User: The target is an Fe-S oxidoreductase. What is its binding site like?

Target sequence: MEPGSQVTDRLRFGCTGCGKCCTGHHVPLTLAEARRWAEDAGQVVVLIEAFVVDGPGMPLEQRDHVLRRSHPVHCGEGEARVSVTFAAFNPGRCRNLDANDLCTIYEQRPLVCRIYPVEINPHIPLRPDSKDCPPEAWQQGPELIHGTQLVDVELQALVQASRQADRDDIAAKVAVCQALGMTTSALKGNGFTAYLPDMGAFAAALAQVQGNEGAQWTLHVQDEALTASLQALGLRTTHETPVYYAFIGF

Starting minibinder, 69 residues: MDIEEIFRRYRDPEFVKEFEEIAKEKYGEDISVAFLRFENDPNVLYLQIYRRDGDSYKFVDTKKLEREQ

Co-folded model of the target and the binder:
Amino acid sequence: MEPGSQVTDRLRFGCTGCGKCCTGHHVPLTLAEARRWAEDAGQVVVLIEAFVVDGPGMPLEQRDHVLRRSHPVHCGEGEARVSVTFAAFNPGRCRNLDANDLCTIYEQRPLVCRIYPVEINPHIPLRPDSKDCPPEAWQQGPELIHGTQLVDVELQALVQASRQADRDDIAAKVAVCQALGMTTSALKGNGFTAYLPDMGAFAAALAQVQGNEGAQWTLHVQDEALTASLQALGLRTTHETPVYYAFIGF
Amino acid sequence: MDIEEIFRRYRDPEFVKEFEEIAKEKYGEDISVAFLRFENDPNVLYLQIYRRDGDSYKFVDTKKLEREQ
Repeated sequence: MEPGSQVTDRLRFGCTGCGKCCTGHHVPLTLAEARRWAEDAGQVVVLIEAFVVDGPGMPLEQRDHVLRRSHPVHCGEGEARVSVTFAAFNPGRCRNLDANDLCTIYEQRPLVCRIYPVEINPHIPLRPDSKDCPPEAWQQGPELIHGTQLVDVELQALVQASRQADRDDIAAKVAVCQALGMTTSALKGNGFTAYLPDMGAFAAALAQVQGNEGAQWTLHVQDEALTASLQALGLRTTHETPVYYAFIGF
Repeated sequence: MDIEEIFRRYRDPEFVKEFEEIAKEKYGEDISVAFLRFENDPNVLYLQIYRRDGDSYKFVDTKKLEREQ
């Protein structure tokens, strides 16, 4: 082991108001936040990952985390689990970012924006060099992290609320996907699928969450060996060029 | 590569790989690209640039592409 290569046991953070985290990033929303975003004429992108319990796509080191924020779905003769993210679609500047790079809804930001730069997934350590914030933001402000722990009790509560929302929302998000035919997913670790739904239909589905209980899901897979493994488990797969979604592979 | 060619070919995996190689000139060798569209808007595409980060991903840039109606 190399001395001096260890994780920093203390981190400070003070936002500089640079606006970089509000440009070009899709912002994960809770179900309630997605409903409000859609009502405010915002656009949503739907991101889907799947796994087989104790099988392909499952990160075993994160087992409890991924199980709690996923939902079972019918897939061919078998079952997969899916995790669904509704994110504010921001292909450039966020619609709430003013000309001075200040958020016009600062006090009413989505949870993820209030938690940033902190990681919500408990298995991902915060790495300042992986964030858009400039270096001076990490050299000022109150202590954020001590060892592996958030110091700020309010931030702890927001992180827990975000994690709980992931668990509470997943069944309804899956129902919305099934109602709108957004039922193709890639396997976690190998890619994800992205949908840009018709926002009228999406808003209507959010207002009247009504699942299609008989819906069949399909796994989008490019690798032949992985396809064979999944089909041996009775799972439905495709490698066809998508029409209504994008496959984002790793 | 012109906008009309992109709108004709964006679903073709070979085109996406060709486009990806061009995009690497600007974004570096470790990126991938995808084209996204809203279901009801055939005259707008979104070019997504992303990079693998462990067992997850990082969105690097998103470009809006529009053609004449």

Advisor: The site spans strands and loops. The target offers hydrophobic side chains, including F89, P91, F192, L196 and I248, alongside polar H26 and charged R127 and K188. All structures and outcomes here are computed rather than measured, with each effect reflecting how a prediction model rates the interface.

User: What do the binder mutations Y46V, Y57F and T62E do in the first round?

Advisor: All sit on binder strands. Y46 rests against target F89, P91 and L196, Y57 against target F192 and F250, and T62 against target P91. The variant ranks far worse than the start and cannot be placed reliably. Shrinking a ring or adding charge beside a hydrophobic patch could each be responsible.

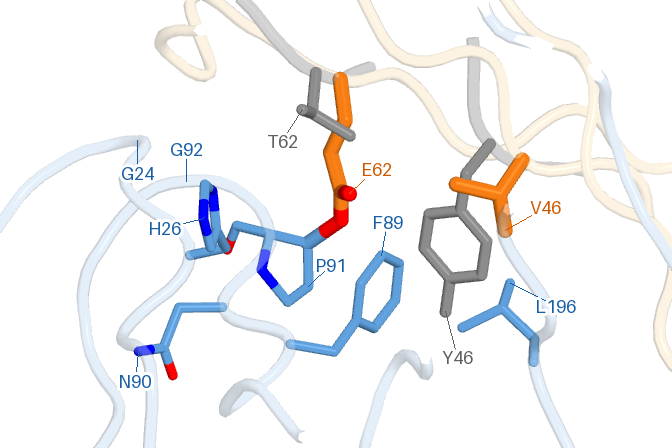
T62E and Y46V near target F89, P91 and L196, with old side chains gray, new ones orange and target residues blue. The close-ups each come from a single predicted structure, whose polar contacts are dashed; the text goes by what most predictions agree on, which may be fewer bonds.

User: What about A34H, F38L and R52W?

Advisor: Strand residue A34 touches target I248, and loop residue F38 meets target Q43, F89 and L196. R52 hydrogen-bonds to the target's G189 backbone and leans on its F250. This design comes out far behind the start, with no trustworthy pose. Crowding by histidine or tryptophan is one possible cause.

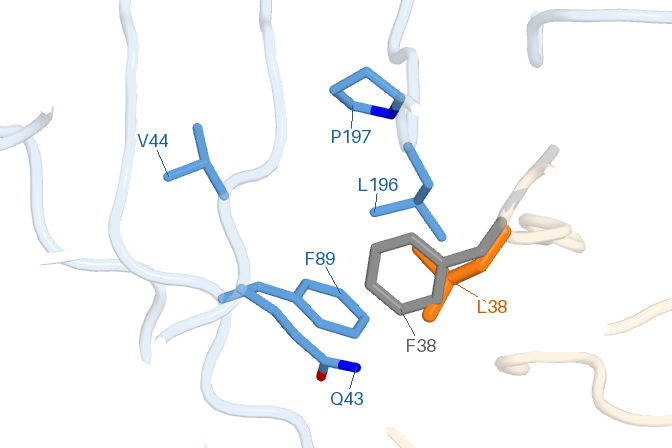
F38L, with the variant laid onto the earlier design's pose, near target Q43, F89 and L196.

User: And Y46K with D53Q?

Advisor: Y46 covers the target's F89 patch, while D53, on the same strand, forms a salt bridge with target R127. The pair ranks far worse, so the start stays. Its placement is uncertain, but lysine plausibly suits that nonpolar patch poorly, and glutamine cannot keep a charge pair.

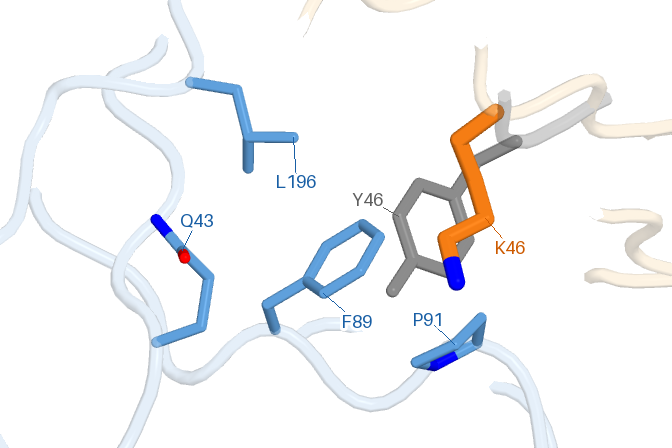
Y46K beside target F89, P91 and L196.

User: How do R11T and S56E fare?

Advisor: Loop residue R11 only grazes target T241 and P242, as strand residue S56 does target F250. The variant ranks better and becomes the best design so far. T11 brushes target T241, while E56 lies against target I124 and forms a salt bridge with target K188. That charge pair is the likelier contributor, though neither mutation is tested alone.

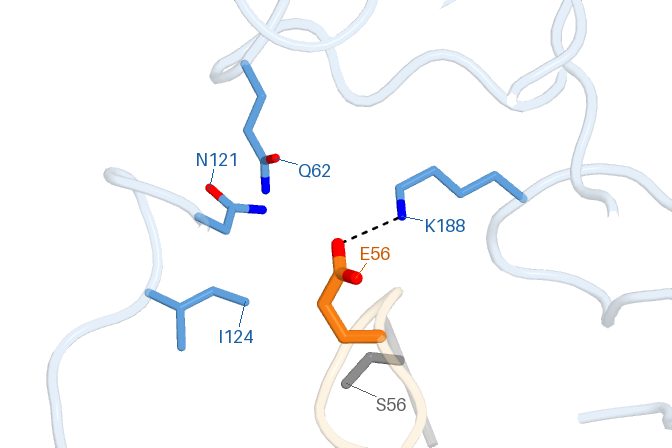
S56E with target I124 and K188.

User: What happens on adding F38D, E39Q and D55L?

Advisor: In the binder's loops, F38 contacts target Q43 and L196, E39 contacts target Y244, and D55 touches target G189 near the like charge of target E61. The prediction puts this set ahead, and it is carried forward. Q39 hydrogen-bonds to the target's L196 backbone and lies along its L196 to D198. D38 has no stable partner, and L55 makes only glancing contact. The new bond and reduced repulsion may outweigh binder T62's lost hydrogen bonds to target H26 and G92.

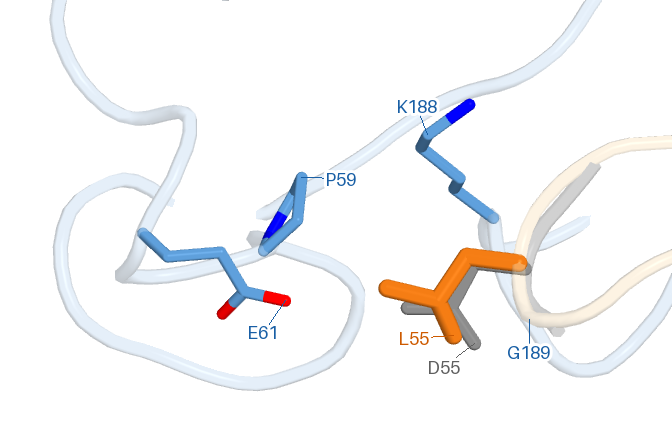
D55L near target P59, E61, K188 and G189.

User: What of Q48H, D53L and L55Q?

Advisor: Strand residue Q48 hydrogen-bonds to target H26. Here D53 only skims target R127, and L55 skims the target around P59 and K188. The result ranks worse and is dropped. H48 keeps the bond and reaches target F89, L53 has no lasting contact, Q55 meets target G189, and binder E56 bonds to target Q62. These contacts do not explain the decline.

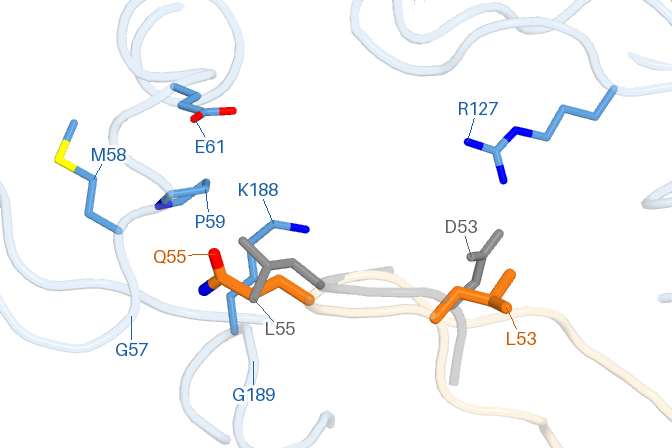
L55Q and D53L near target R127, K188 and G189.

User: How does the round with L36G and F59L go?

Advisor: Both lie on strands. L36 sits against target A194 and A246, while F59 contacts target H25, H26 and L47, with a backbone hydrogen bond to that H25. The variant falls far behind the best design so far and has no reliable placement. Glycine removes a hydrophobic side chain and may loosen the strand, though this round cannot separate the mutations.

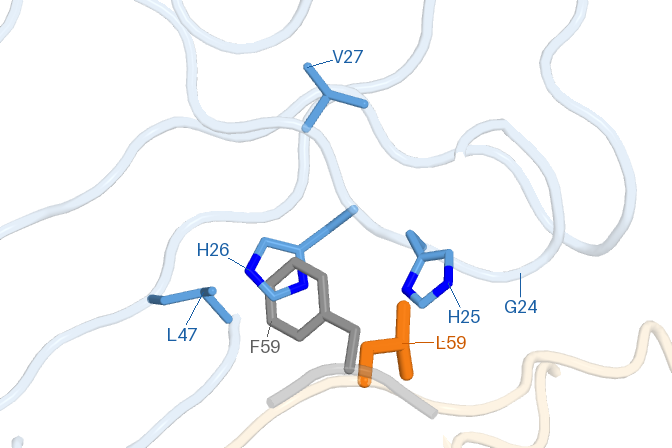
F59L beside target H25, H26 and L47.

User: And the strand neighbours Y50I, R51V and R52M?

Advisor: Y50 lies against target F192 and I248. R51 grazes target F250, while R52 rests on it and bonds to the target's G189 backbone. The ranking is about unchanged, and the mutations are not kept. I50 and M52 preserve the packing, V51 has no steady partner, and binder E56 and T62 gain hydrogen bonds to target N121 and H26, respectively. Hydrophobic contact may suffice here, or gains may offset losses.

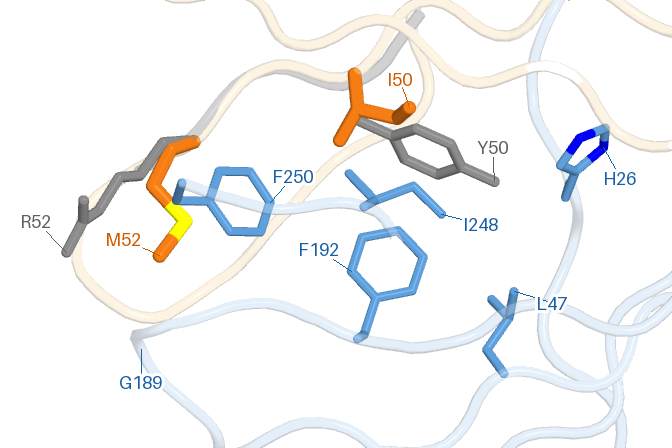
Y50I and R52M with target F192, I248 and F250.

User: What comes of A34I, L55R and T62S?

Advisor: A34 touches target I248, L55 lightly brushes the target around P59, and T62 contacts target H26, F89 and P91. This combination ranks far worse. I34 adds target A246, and R55 meets target P59 and bonds to the target's G57 backbone, but S62 retains only target P91. Lost packing at binder position 62 or excess bulk at 34 might be the cost.

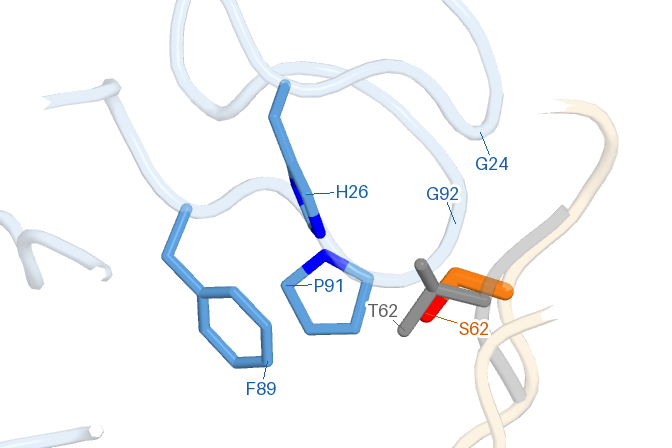
T62S near target H26, F89 and P91.

User: How about Q39M, Y46L and V60S?

Advisor: Q39 bonds to the target's L196 backbone, Y46 spans target F89, P91 and L196, and strand residue V60 grazes target G24 and H25. The design comes out far behind. M39 loses the bond and shifts to target Y244, L46 reaches only target F89, and S60 remains peripheral. Thinner coverage of the patch and the missing bond probably both matter.

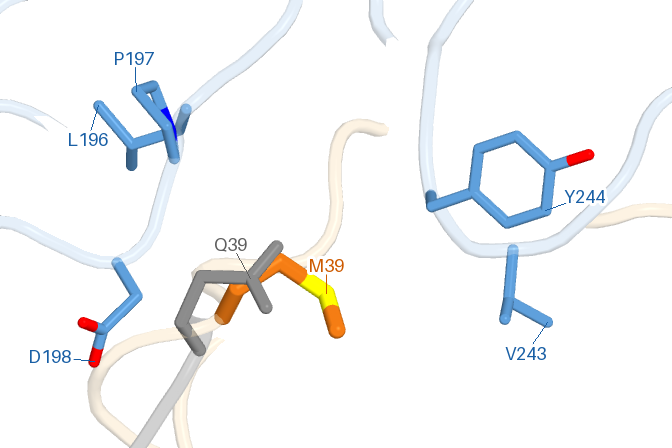
Q39M among target L196, P197, D198 and Y244.

User: What do Y46I and Y50K give?

Advisor: These tyrosines cover the target's F89 patch and its F192 and I248 patch, respectively. Replacing both ranks far worse, leaving no dependable pose. Isoleucine may be too short for the first patch, and lysine's charge may suit the second poorly.

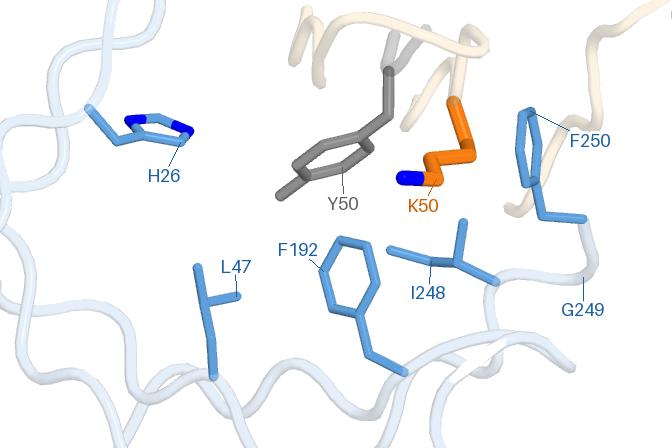
Y50K near target H26, F192 and I248.

User: And V16I with T62V?

Advisor: V16, in a binder helix, has no consistent target contact, while T62 meets target H26, F89 and P91. This pair comes out ahead and becomes the best design so far. I16 stays off the interface. V62 keeps the packing and adds a backbone hydrogen bond with target G92, and binder D61 gains one with target G24. Valine has threonine's branched shape without the hydroxyl, which may suit this strand and patch, although I16 could contribute indirectly.

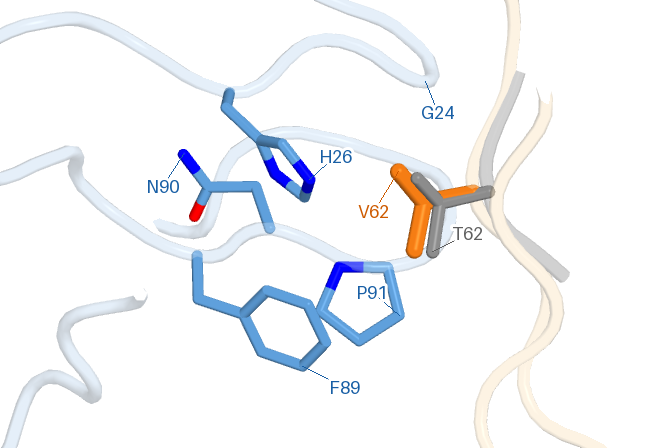
T62V with target H26, F89 and P91.

User: What is the effect of D53F and Y57L?

Advisor: D53 pairs with target R127, and Y57 lies against target L47, F192 and F250. The variant ranks worse and is set aside. F53 finds no steady partner, and L57 trades target L47 for I248. Binder Y50 also loses target H26, while binder E56 approaches the like charge of target E49. Poorer charge pairing is a plausible part of the cause.

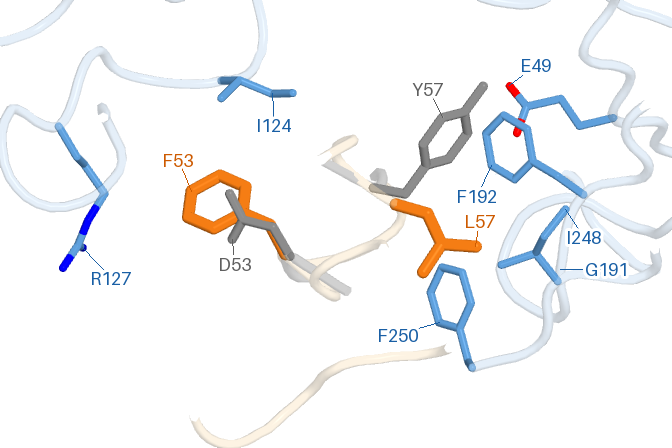
Y57L and D53F near target R127, F192, I248 and F250.

User: How do Q39N, Y46M and F59I compare?

Advisor: Q39 bonds to the target's L196 backbone and touches its P197 and D198. Y46 covers the target's F89 patch, and F59 meets target H25, H26, P28 and L47. The prediction places this variant far behind. N39 keeps only the bond, M46 loses target L196, and I59 loses target P28 and L47. Binder D61's backbone bond also goes. These losses may add up.

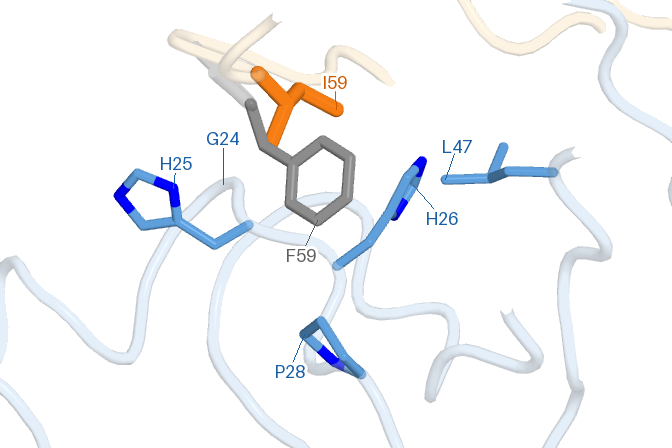
F59I beside target H25, H26, P28 and L47.

User: What about L47F, Q48M and F59L?

Advisor: Binder L47, on a strand, has no stable target contact. Q48 hydrogen-bonds to target H26, and F59 covers target H25, H26, P28 and L47. This set ranks better and is kept. F47 stays off the interface, M48 rests on target F89, and L59 still touches target H25 and H26. Binder L36 gains target Y195 and L196, and binder D38 bonds to target Q43, though binder Q39 and D61 each lose a bond to the target's backbone. Added hydrophobic packing may explain the gain, but no mutation is isolated. Since F59L is tolerated here, L36G looks the likelier cause of that earlier pair's fall.

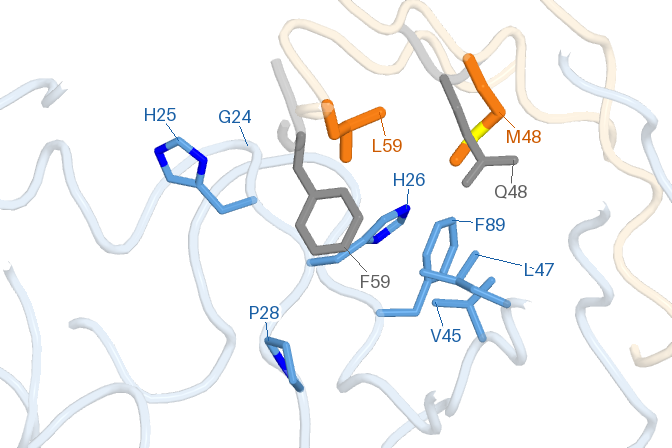
F59L and Q48M near target H25, H26 and F89.

User: Which design is best overall, and what does this target want?

Advisor: The design from that last round is best, ranking far better than the start with a confidently predicted interface. It carries R11T, V16I, F38D, E39Q, L47F, Q48M, D55L, S56E, F59L and T62V.

Final sequence: MDIEEIFRRYTDPEFIKEFEEIAKEKYGEDISVAFLRDQNDPNVLYFMIYRRDGLEYKLVDVKKLEREQ

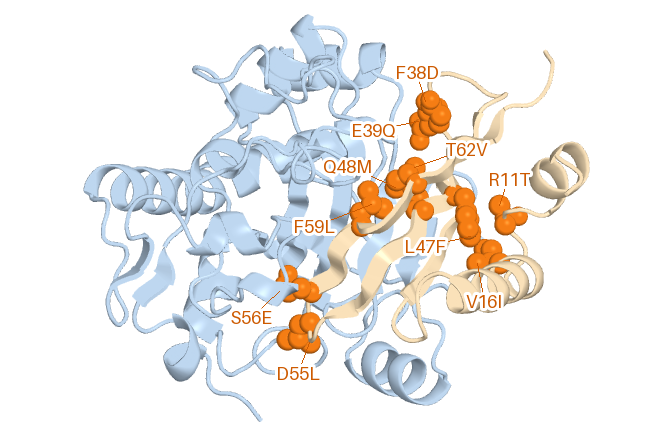
The whole final complex, with the target pale blue, the binder pale orange and side chains that differ from the start as orange spheres.

The predictions favor a hydrophobic strand face on the binder: Y46 over target F89, P91 and L196, with M48 and V62 nearby, L36 against target A194 and A246, and small A34 at target I248. Binder Y50 and Y57 cover target F192, though isoleucine appears tolerated at 50, and phenylalanine or leucine at binder position 59 suits target H25 and H26. Around that face, they favor binder Q39 along the target's L196 backbone, and acidic binder D53 and E56 opposite target R127 and K188.

They argue most consistently against replacing binder Y46, since every variant lacking it ranks far worse. Also disfavored in the binder are glycine at 36, bulk at 34, lysine at 50, serine or glutamate at 62, and removing the charge at 53. Because the mutations come in groups, each of these preferences remains an inference.